Scientist: The target is a DZANK-type domain-containing protein from the FCB group, possibly just one domain of it: MKKEVTDQKYKICPNCSFFCSISESDEYCSLCGAKLIDICLNCGESITNPYAQFCKYCGAQYPGRKKDEKKSKREMKF

The starting binder is an antibody Fv, numbered sequentially along each chain: VH: DVQLVESGGGLVQPGGSLRLSCTVSGITRSKYIMTWVRQAPGKGLEYIGYIDDSGSTSYADSVKGRFTISKDTSKNTVYLQMNSLRAEDTAVYYCAREFRGYGFLGLWGQGTLVTVSS VL: DIQMTQSPSTLSASVGDRVTITCQSSQNLLNPLDLSWYQQKPGKAPKLLIYWANILESGVPSRFSGSGSGTEFTLTISSLQPDDFATYYCAGMDSSSRTTFGQGTKLEIK

Predicted complex (target, then binder):
């Protein structure tokens, strides 16, 4: 008996690495307060991999995926 | 990639009519709003109106009653019908896309020039 | 209707300067996330820089930043580069989805 496969959809933070399932009630990032997005801002397709840097449909870069590196650089001053 | 291309601009006499087109190319699957924005020579950006995914429209007071926005979903094209044109309608006309509920114009065409002159 | 007022209308600055452009709305934006900033170079279409008051569009250099809420919003360029010579517009959207642009700020390099 084949298992039914459904694509999971996500909301991502455009400012940091936070994400949650589309089914969660979150409208805002619980880490930084930015409003969440649920689509690629270039082609409008749903987000199915919240760890991806690029949209699998159009290749455009998702926002926020690299901004955590800037915080790490500032915090690494010893 | 997703692109917007305006066409149909040109020279027209006062009182005349012209229809502009905005064609979407590339993958676009979500609900979106198409907005027309114009810019007179040497001036700022002016909102004209929009059409949403349900076909609902809204217009700036400066063009209400003279301009009509429509769409042909089978051609991925939005139209701006401009009637009773005046010299002050001379501008570059842009189309711009907003995804429904997002509140910003993320994608713009390159514009088409309309000149209204005797 | 919401009116958006930018200041200054023209700004002259040198490469390396920090510049700030202000946008003021005639009433509180009930959703402050409906404030965006656009860059336009001569002969080109406007380009989105910042949306939701302070989120950088993909590909926009990190020297650009946005801030503000309520009726006052700012665009800041932390170290002006030659490529930043352009006209800048803010835009707000009211509850009826009507977009209103500021009158623009022309940034000229000294």
């Amino acid at each position: 008996m084949k298992k039914e496969v459904t694509d999971q959809k996500y909301k991502i933070c455009p400012n940091c690495s936070f994400f949650c399932s589309i089914s969660e009630s979150d409208e805002y990032c619980s880490l930084c307060g930015a409003k969440l997005i649920d689509i690629c801002l270039n082609c409008g397709e749903s987000i199915t991999n919240p760890y991806a840097q690029f949209c699998k449909y159009c290749g455009a870069q998702y926002p926020g995926r690299k901004k955590d590196e800037k915080k790490s650089k500032r915090e690494m001053k010893f | 990639d997703v692109q917007l291309v305006e066409s149909g601009g040109g020279l027209v006499q006062p009182g005349g009519s012209l229809r502009l087109s905005c064609t979407v190319s590339g993958i676009t699957r979500s609900k979106y709003i198409m907005t027309w924005v114009r810019q007179a020579p040497g001036k700022g950006l002016e909102y004209i109106g929009y059409i949403d995914d349900s076909g609902s429209t809204s217009y700036a007071d400066s063009v209400k009653g003279r301009f009509t926005i429509s769409k042909d979903t089978s051609k991925n094209t939005v139209y701006l019908q401009m009637n009773s044109l005046r010299a002050e309608d001379t501008a570059v006309y842009y189309c711009a896309r907003e995804f429904r509920g997002y509140g910003f114009l993320g994608l713009w065409g390159q514009g088409t020039l309309v000149t209204v002159s005797s | 209707d919401i009116q958006m007022t930018q200041s200054p209308s023209t700004l002259s600055a040198s490469v390396g300067d920090r510049v700030t452009i202000t946008c003021q709305s005639s009433q509180n934006l009930l959703n402050p996330l409906d404030l965006s900033w656009y860059q336009q170079k001569p002969g080109k279409a406007p380009k989105l820089l910042i949306y939701w008051a302070n989120i950088l569009e993909s590909g926009v250099p990190s020297r650009f930043s946005g801030s503000g809420s309520g009726t006052e919003f700012t665009l800041t360029i932390s170290s002006l580069q030659p490529d930043d010579f352009a006209t800048y517009y803010c835009a707000g959207m009211d509850s009826s989805s009507r977009t209103t642009f500021g009158q623009g700020t022309k940034l000229e390099i000294k």

Where do they meet?

Colleague: On the target's loops, mainly from Ala34 to Glu45, along with Pro14 and Asn15. Hydrophobic Ile37, Ile39 and Leu41 lie among polar and charged residues there. Every structure and outcome we discuss is a model's prediction, plausible but untested by experiment.

Scientist: The first step puts serine in place of heavy Arg97 and leucine in place of heavy Phe104, both in CDR-H3. The arginine hydrogen-bonds to the backbone of target Leu41 and Asn42, and the phenylalanine rests against Leu41. What happens?

Colleague: Predicted binding is far weaker, with no reliable placement of the antibody, so the start remains the working design. Serine is probably too short for those bonds, though losing the ring may also matter.

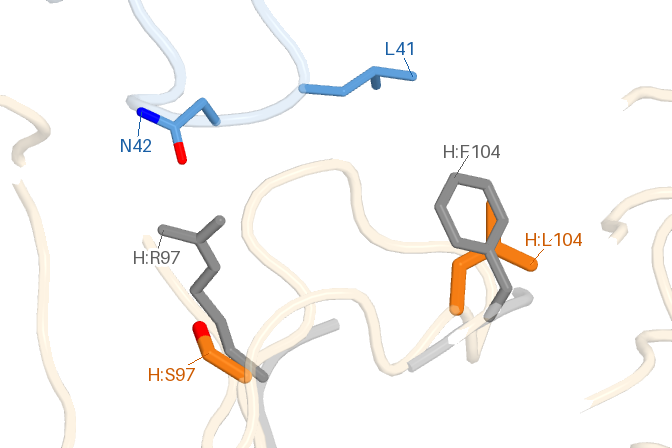
Serine in place of heavy Arg97 and leucine in place of heavy Phe104 near target Leu41 and Asn42, with old side chains gray, new ones orange and target residues blue. Dashes in these pictures mark polar contacts in a single prediction; some don't hold up in repeat predictions, and the text doesn't count them.

Scientist: What about isoleucine in place of heavy Phe99 and valine in place of heavy Tyr102? Phe99 covers target Ile39 and Leu41 through Gly44. Tyr102 lies against target Ile37, Ile39 and Leu41 and hydrogen-bonds to Asp38's side chain and backbone.

Colleague: Computed binding goes down sharply, and the pair is dropped. The pose is uncertain, but small branched side chains would offer less surface and none of the tyrosine's hydrogen bonds.

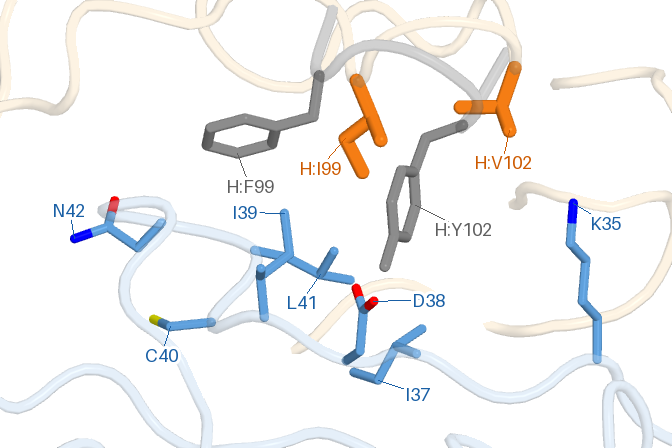
Isoleucine in place of heavy Phe99 and valine in place of heavy Tyr102, with target Ile37 through Asn42.

Scientist: Next is glutamine in place of heavy Ile27, which grazes target Cys43 from CDR-H1, and tryptophan in place of heavy Phe99, on the target loop around Leu41.

Colleague: This is predicted to bind better and becomes the working design. Gln27 still only grazes Cys43. Trp99 covers target Ile39, Leu41, Cys43 and Gly44 and adds a hydrogen bond to Leu41's backbone. Its larger ring and NH donor may explain the gain, though neither substitution appears alone. Meanwhile, heavy Arg29 loses its backbone bond to target Cys43 and its salt bridge to Glu45.

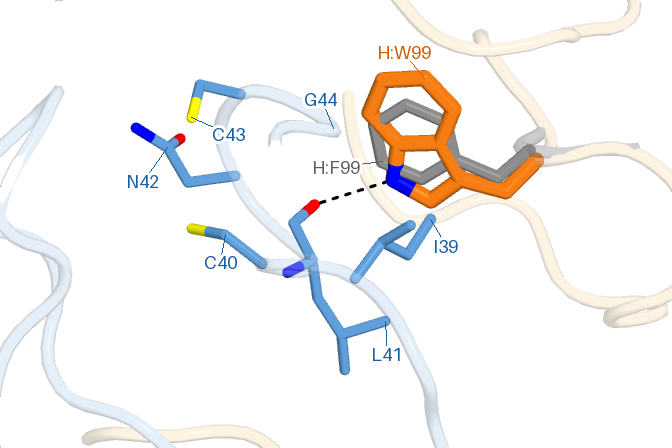
Tryptophan in place of heavy Phe99, with target Ile39 through Gly44.

Scientist: And threonine in place of heavy Gly106, with phenylalanine in place of light Tyr51? The glycine, in CDR-H3, has no lasting target contact, while the framework tyrosine leans on target Leu41.

Colleague: Predicted binding is much weaker, with no dependable pose, so neither stays. Threonine might distort CDR-H3, or the tyrosine's hydroxyl might matter; this step cannot separate them.

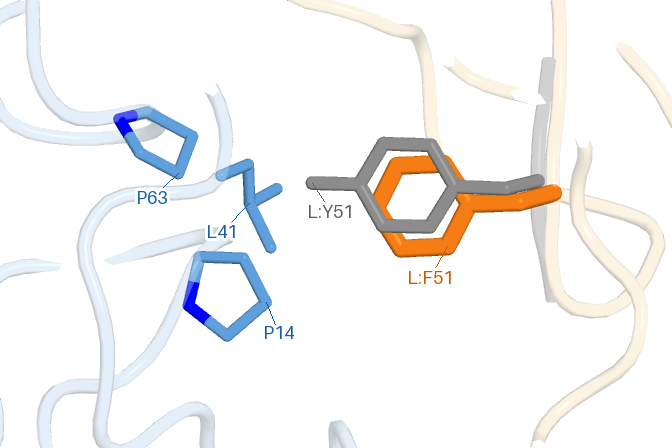
Phenylalanine in place of light Tyr51, with target Pro14, Leu41 and Pro63.

Scientist: Now phenylalanine in place of heavy Leu105, a CDR-H3 residue without steady target contact, and glutamate in place of light Leu33, which brushes target Tyr28 and Lys35 from CDR-L1.

Colleague: That variant is predicted to bind far worse and is set aside. No clear pose emerges, and the sparse original contacts don't explain the loss.

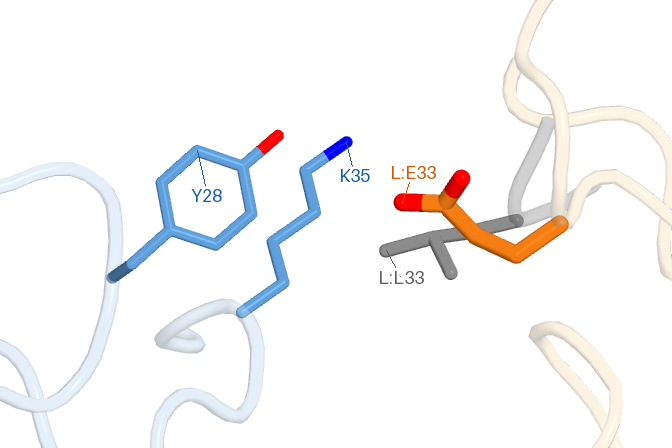
Glutamate in place of light Leu33, with target Tyr28 and Lys35.

Scientist: How about aspartate in place of light Tyr51, against target Leu41, and leucine in place of light Ile55, which meets target Pro14 from CDR-L2?

Colleague: Computed binding goes down steeply, the placement is unreliable, and the working design stands. A charge beside hydrophobic Leu41 is probably costly, and leucine's different branching may fit the proline poorly.

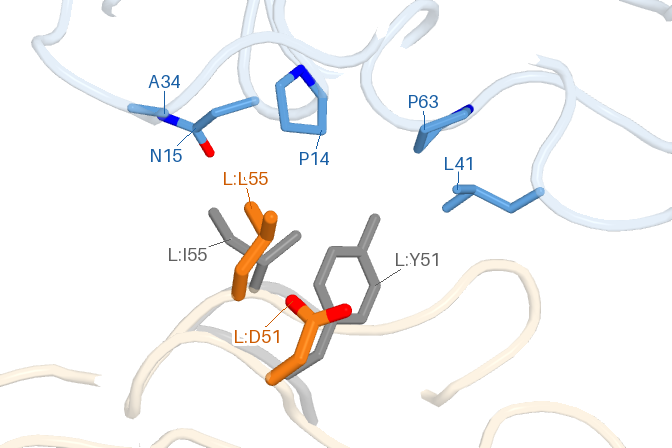
Aspartate in place of light Tyr51 and leucine in place of light Ile55, with target Pro14, Asn15 and Leu41.

Scientist: Two substitutions return together: glutamate in place of light Leu33, at the edge of target Tyr28 and Lys35, and phenylalanine in place of light Tyr51, on target Leu41.

Colleague: Predicted binding is far weaker, without a trustworthy pose, and the pair is discarded. Both variants with light Glu33 fare badly, so that position may dislike the charge, but Phe51 is equally suspect so far.

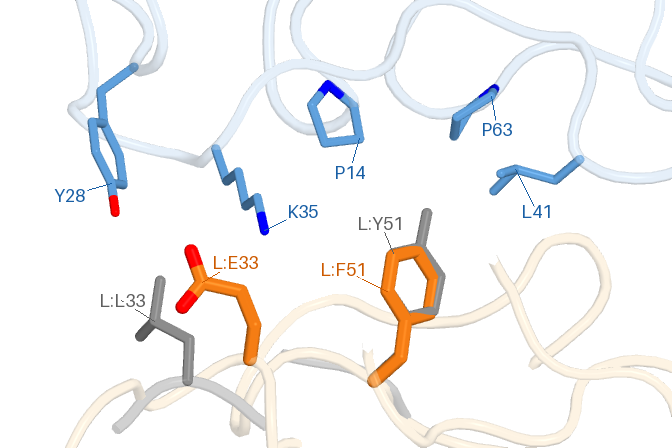
Glutamate in place of light Leu33 and phenylalanine in place of light Tyr51, with target Tyr28, Lys35 and Leu41.

Scientist: What comes of aspartate in place of heavy Ser54, in CDR-H2, and lysine in place of light Met93, in CDR-L3? Neither original residue touches the target consistently.

Colleague: Computed binding goes up, and both join the working design. The new residues make no steady target contact either, so the contacts leave this gain unexplained.

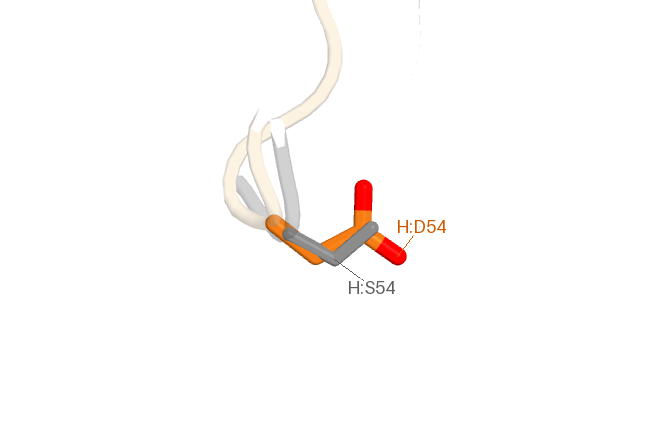
Aspartate in place of heavy Ser54, with no target residue near enough to draw.

Scientist: Then serine in place of light Asn31, which skims target Tyr28 and Lys35 from CDR-L1, and phenylalanine in place of light Tyr51, against target Leu41?

Colleague: Predicted binding is stronger, and both are carried forward. Ser31 has no steady target contact, while Phe51 touches target Pro63 as well as Leu41. Light Ser58 also settles against target Gln61 and hydrogen-bonds to its backbone. A ring without the hydroxyl plausibly suits this nonpolar patch, though Ser31 may contribute. The earlier losses with Phe51 now point more toward its partners, heavy Thr106 and light Glu33.

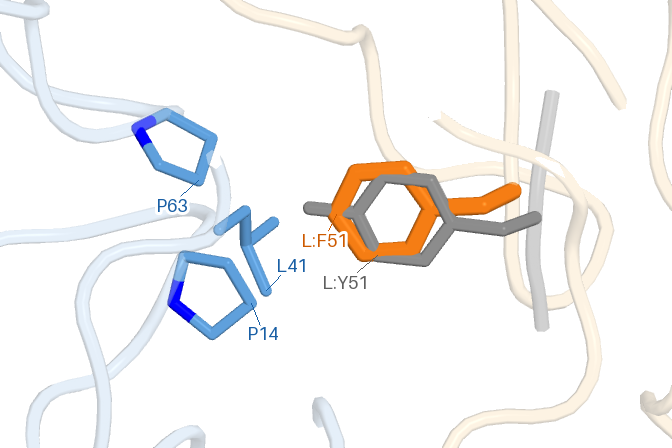
Phenylalanine in place of light Tyr51, with target Pro14, Leu41 and Pro63.

Scientist: Consider valine in place of heavy Tyr102 and isoleucine in place of light Trp52. The tyrosine bonds to target Asp38 amid its hydrophobic neighbors, and the tryptophan, in CDR-L2, lies on target Lys35 and Ile37.

Colleague: The result is predicted to bind much worse and isn't kept. It has no settled pose, but losing both rings around Ile37 likely removes considerable packing, along with the bonds to Asp38.

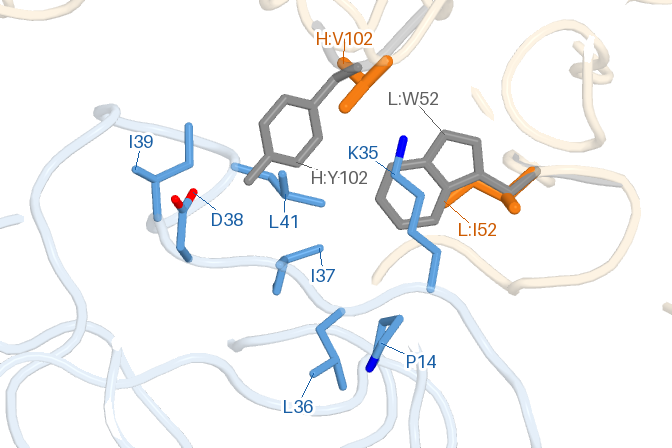
Valine in place of heavy Tyr102 and isoleucine in place of light Trp52, with target Lys35 through Ile39.

Scientist: What of lysine in place of heavy Trp99 and isoleucine in place of heavy Tyr102? Both rings contact target Ile39 and Leu41, and both bond to the target's backbone.

Colleague: Computed binding goes far down, leaving no credible pose, and both rings stay. Lysine probably suits that hydrophobic surface poorly, and isoleucine's side chain cannot hydrogen-bond.

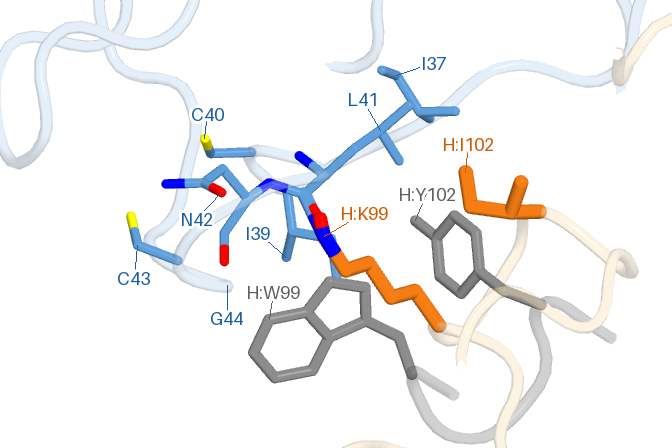
Lysine in place of heavy Trp99 and isoleucine in place of heavy Tyr102, with target Ile37, Ile39 and Leu41.

Scientist: And lysine in place of heavy Tyr102 with valine in place of heavy Phe104, where both old residues touch target Leu41?

Colleague: Predicted binding is again much weaker, so nothing changes. With the pose unresolved, I can only infer that a charge and a smaller side chain cover Leu41 less well than two rings.

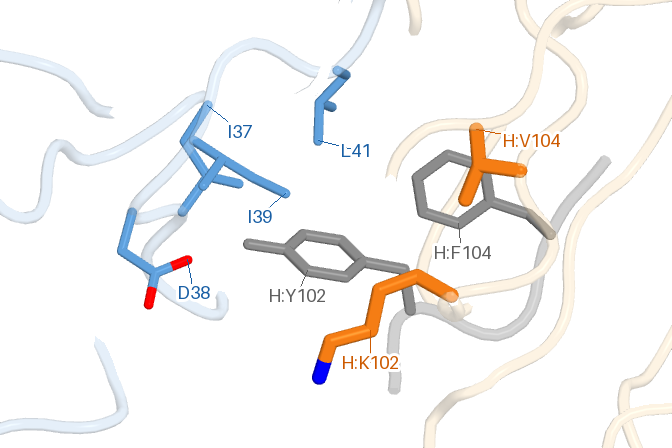
Lysine in place of heavy Tyr102 and valine in place of heavy Phe104, with target Ile37, Asp38, Ile39 and Leu41.

Scientist: This step has valine in place of heavy Thr28, which hydrogen-bonds to target Glu45 from CDR-H1, and phenylalanine in place of heavy Trp99, which bonds to target Leu41's backbone.

Colleague: Predicted binding is about the same, and the working design is retained. Both bonds disappear, and Val28 only brushes target Cys43, but Phe99 covers target Ile39, Leu41, Asn42 and Gly44. Heavy Ser30 gains a bond to Gly44's backbone as heavy Arg29 loses contact there. That may compensate, and either ring seems workable at heavy position 99.

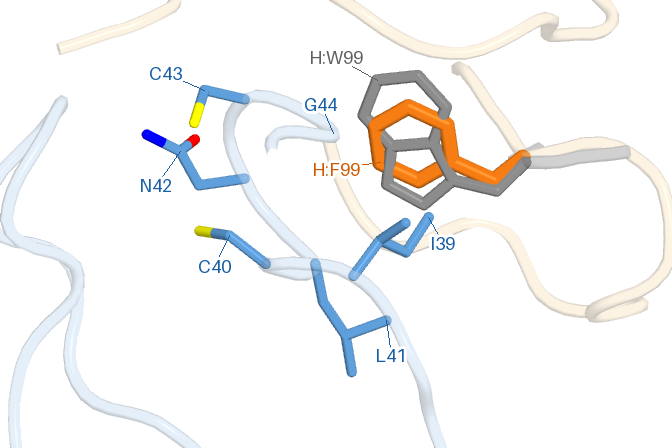
Phenylalanine in place of heavy Trp99, with target Ile39 through Gly44.

Scientist: What about threonine in place of heavy Arg29, now resting on target Ile39 and Gly44, and leucine in place of heavy Trp99, which touches those plus Leu41 and Cys43?

Colleague: It is predicted to bind far worse and is dropped. Thr29 keeps only Gly44. Leu99 still reaches Ile39, Leu41 and Gly44, but loses Cys43 and the backbone bond. Phenylalanine lacks both in the previous step too, so the likelier cause is the missing aromatic surface, the replaced arginine, or both.

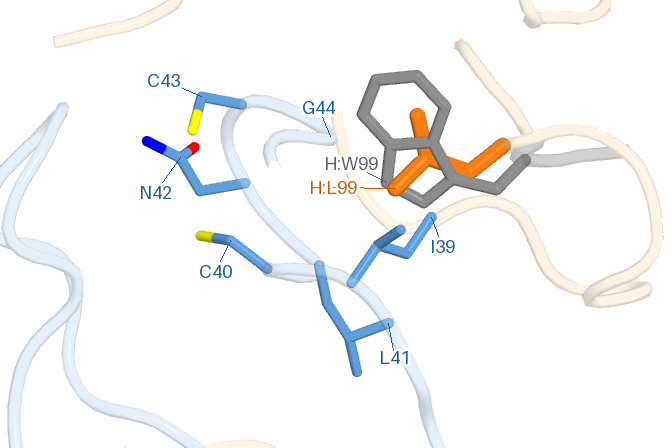
Leucine in place of heavy Trp99, with target Ile39 through Gly44.

Scientist: Now tyrosine in place of heavy Phe104, on target Leu41, and aspartate in place of light Trp52, on target Lys35 and Ile37.

Colleague: Computed binding goes down greatly, and neither is adopted. Tyr104 hardly reaches Leu41, and Asp52 loses Ile37 and merely grazes Lys35, with no salt bridge. Light Phe51 picks up target Pro14, but that apparently cannot offset the lost packing.

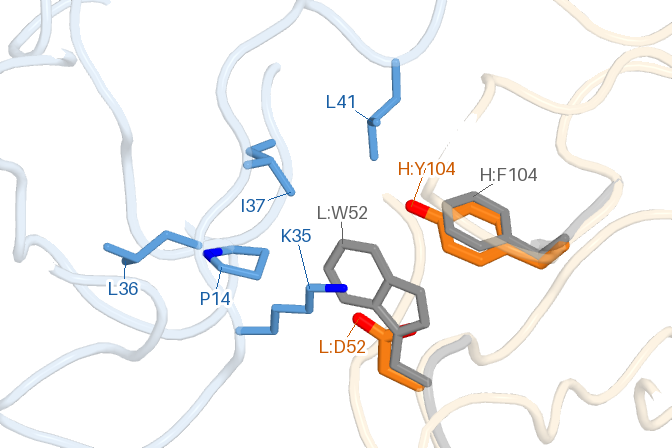
Tyrosine in place of heavy Phe104 and aspartate in place of light Trp52, with target Lys35, Ile37 and Leu41.

Scientist: How does CDR-H1 take arginine in place of heavy Thr28, the partner of target Glu45, and tyrosine in place of heavy Arg29, against target Ile39 and Gly44?

Colleague: Computed binding is essentially level, so the working design stays. Arg28 forms a salt bridge with Glu45, and Tyr29 touches only Gly44. Arg29 therefore seems replaceable, at least with a new arginine beside it.

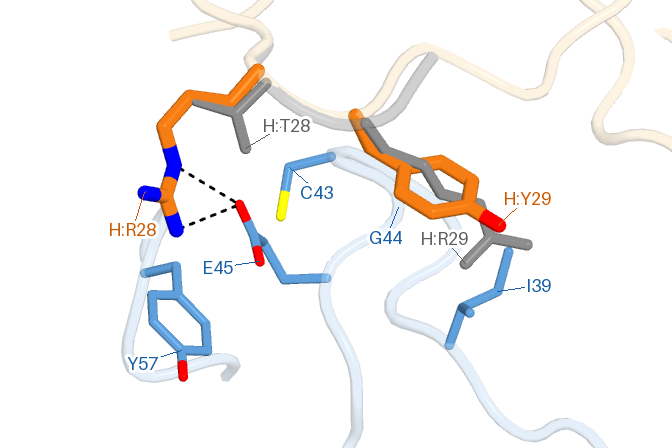
Arginine in place of heavy Thr28 and tyrosine in place of heavy Arg29, with target Ile39, Gly44 and Glu45.

Scientist: And in CDR-L2, tyrosine in place of light Leu56 and glycine in place of light Ser58? The leucine skims target Pro63, and the serine sits against target Gln61, bonding to its backbone.

Colleague: Predicted binding is weaker, and the pair is left out. Tyr56 still only skims Pro63, and Gly58 makes faint contact with target Gln61 through Pro63. New backbone bonds run from heavy Gly101 to target Lys35 and from light Gly59 to Gln61, while heavy Val2 leaves target Asn42. Losing the serine's hold may outweigh those gains.

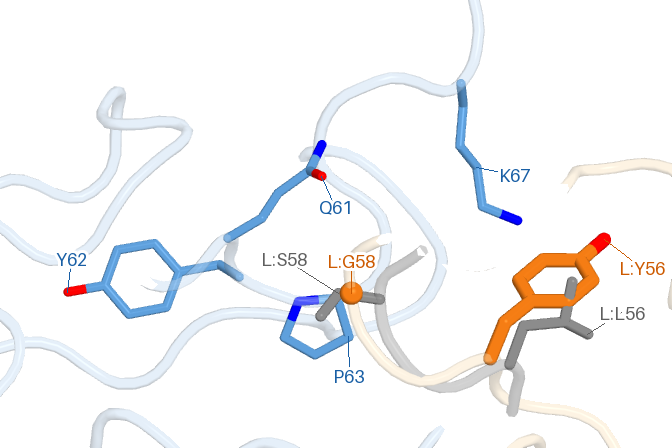
Tyrosine in place of light Leu56 and glycine in place of light Ser58, with target Gln61 through Pro63.

Scientist: Which design comes out best overall?

Colleague: The working design from the ninth step: VH: DVQLVESGGGLVQPGGSLRLSCTVSGQTRSKYIMTWVRQAPGKGLEYIGYIDDDGSTSYADSVKGRFTISKDTSKNTVYLQMNSLRAEDTAVYYCAREWRGYGFLGLWGQGTLVTVSS VL: DIQMTQSPSTLSASVGDRVTITCQSSQNLLSPLDLSWYQQKPGKAPKLLIFWANILESGVPSRFSGSGSGTEFTLTISSLQPDDFATYYCAGKDSSSRTTFGQGTKLEIK

It carries heavy Gln27, Asp54 and Trp99 and light Ser31, Phe51 and Lys93. Its predicted binding is far stronger than the start's, and its interface is modelled with confidence.

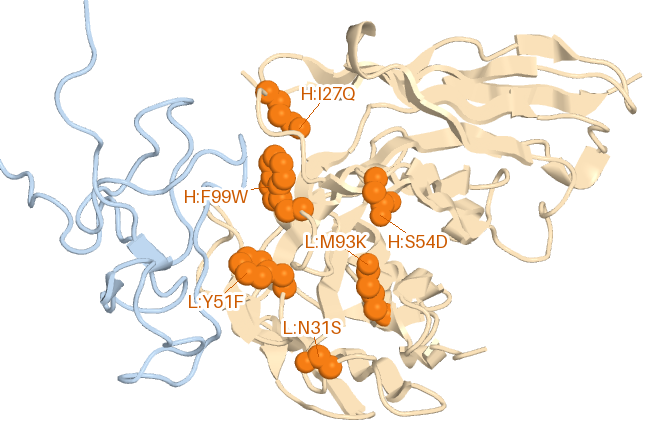
The whole final complex, with the target pale blue, the binder pale orange and side chains that differ from the start as orange spheres.

Scientist: So what does this target want from a binder?

Colleague: The predictions favor aromatic rings around target Ile37, Ile39 and Leu41: tryptophan or phenylalanine at heavy 99, tyrosine at heavy 102, phenylalanine at heavy 104 and light 51, and tryptophan at light 52. Light Ile55 adds nonpolar cover at target Pro14. They also favor side chains that hydrogen-bond to the target's backbone, as heavy Arg97 does at Leu41 and Asn42, heavy Tyr102 at Asp38, and light Ser58 at Gln61. Heavy 28 and 29 allow some variety.

They disfavor trading those rings for aliphatic or charged side chains, or removing the bonding side chains at heavy 97 and light 58. Glutamate at light 33 and added bulk at heavy 105 or 106 also look risky, despite little target contact there. Because every step pairs two substitutions, each preference for a single position remains an inference.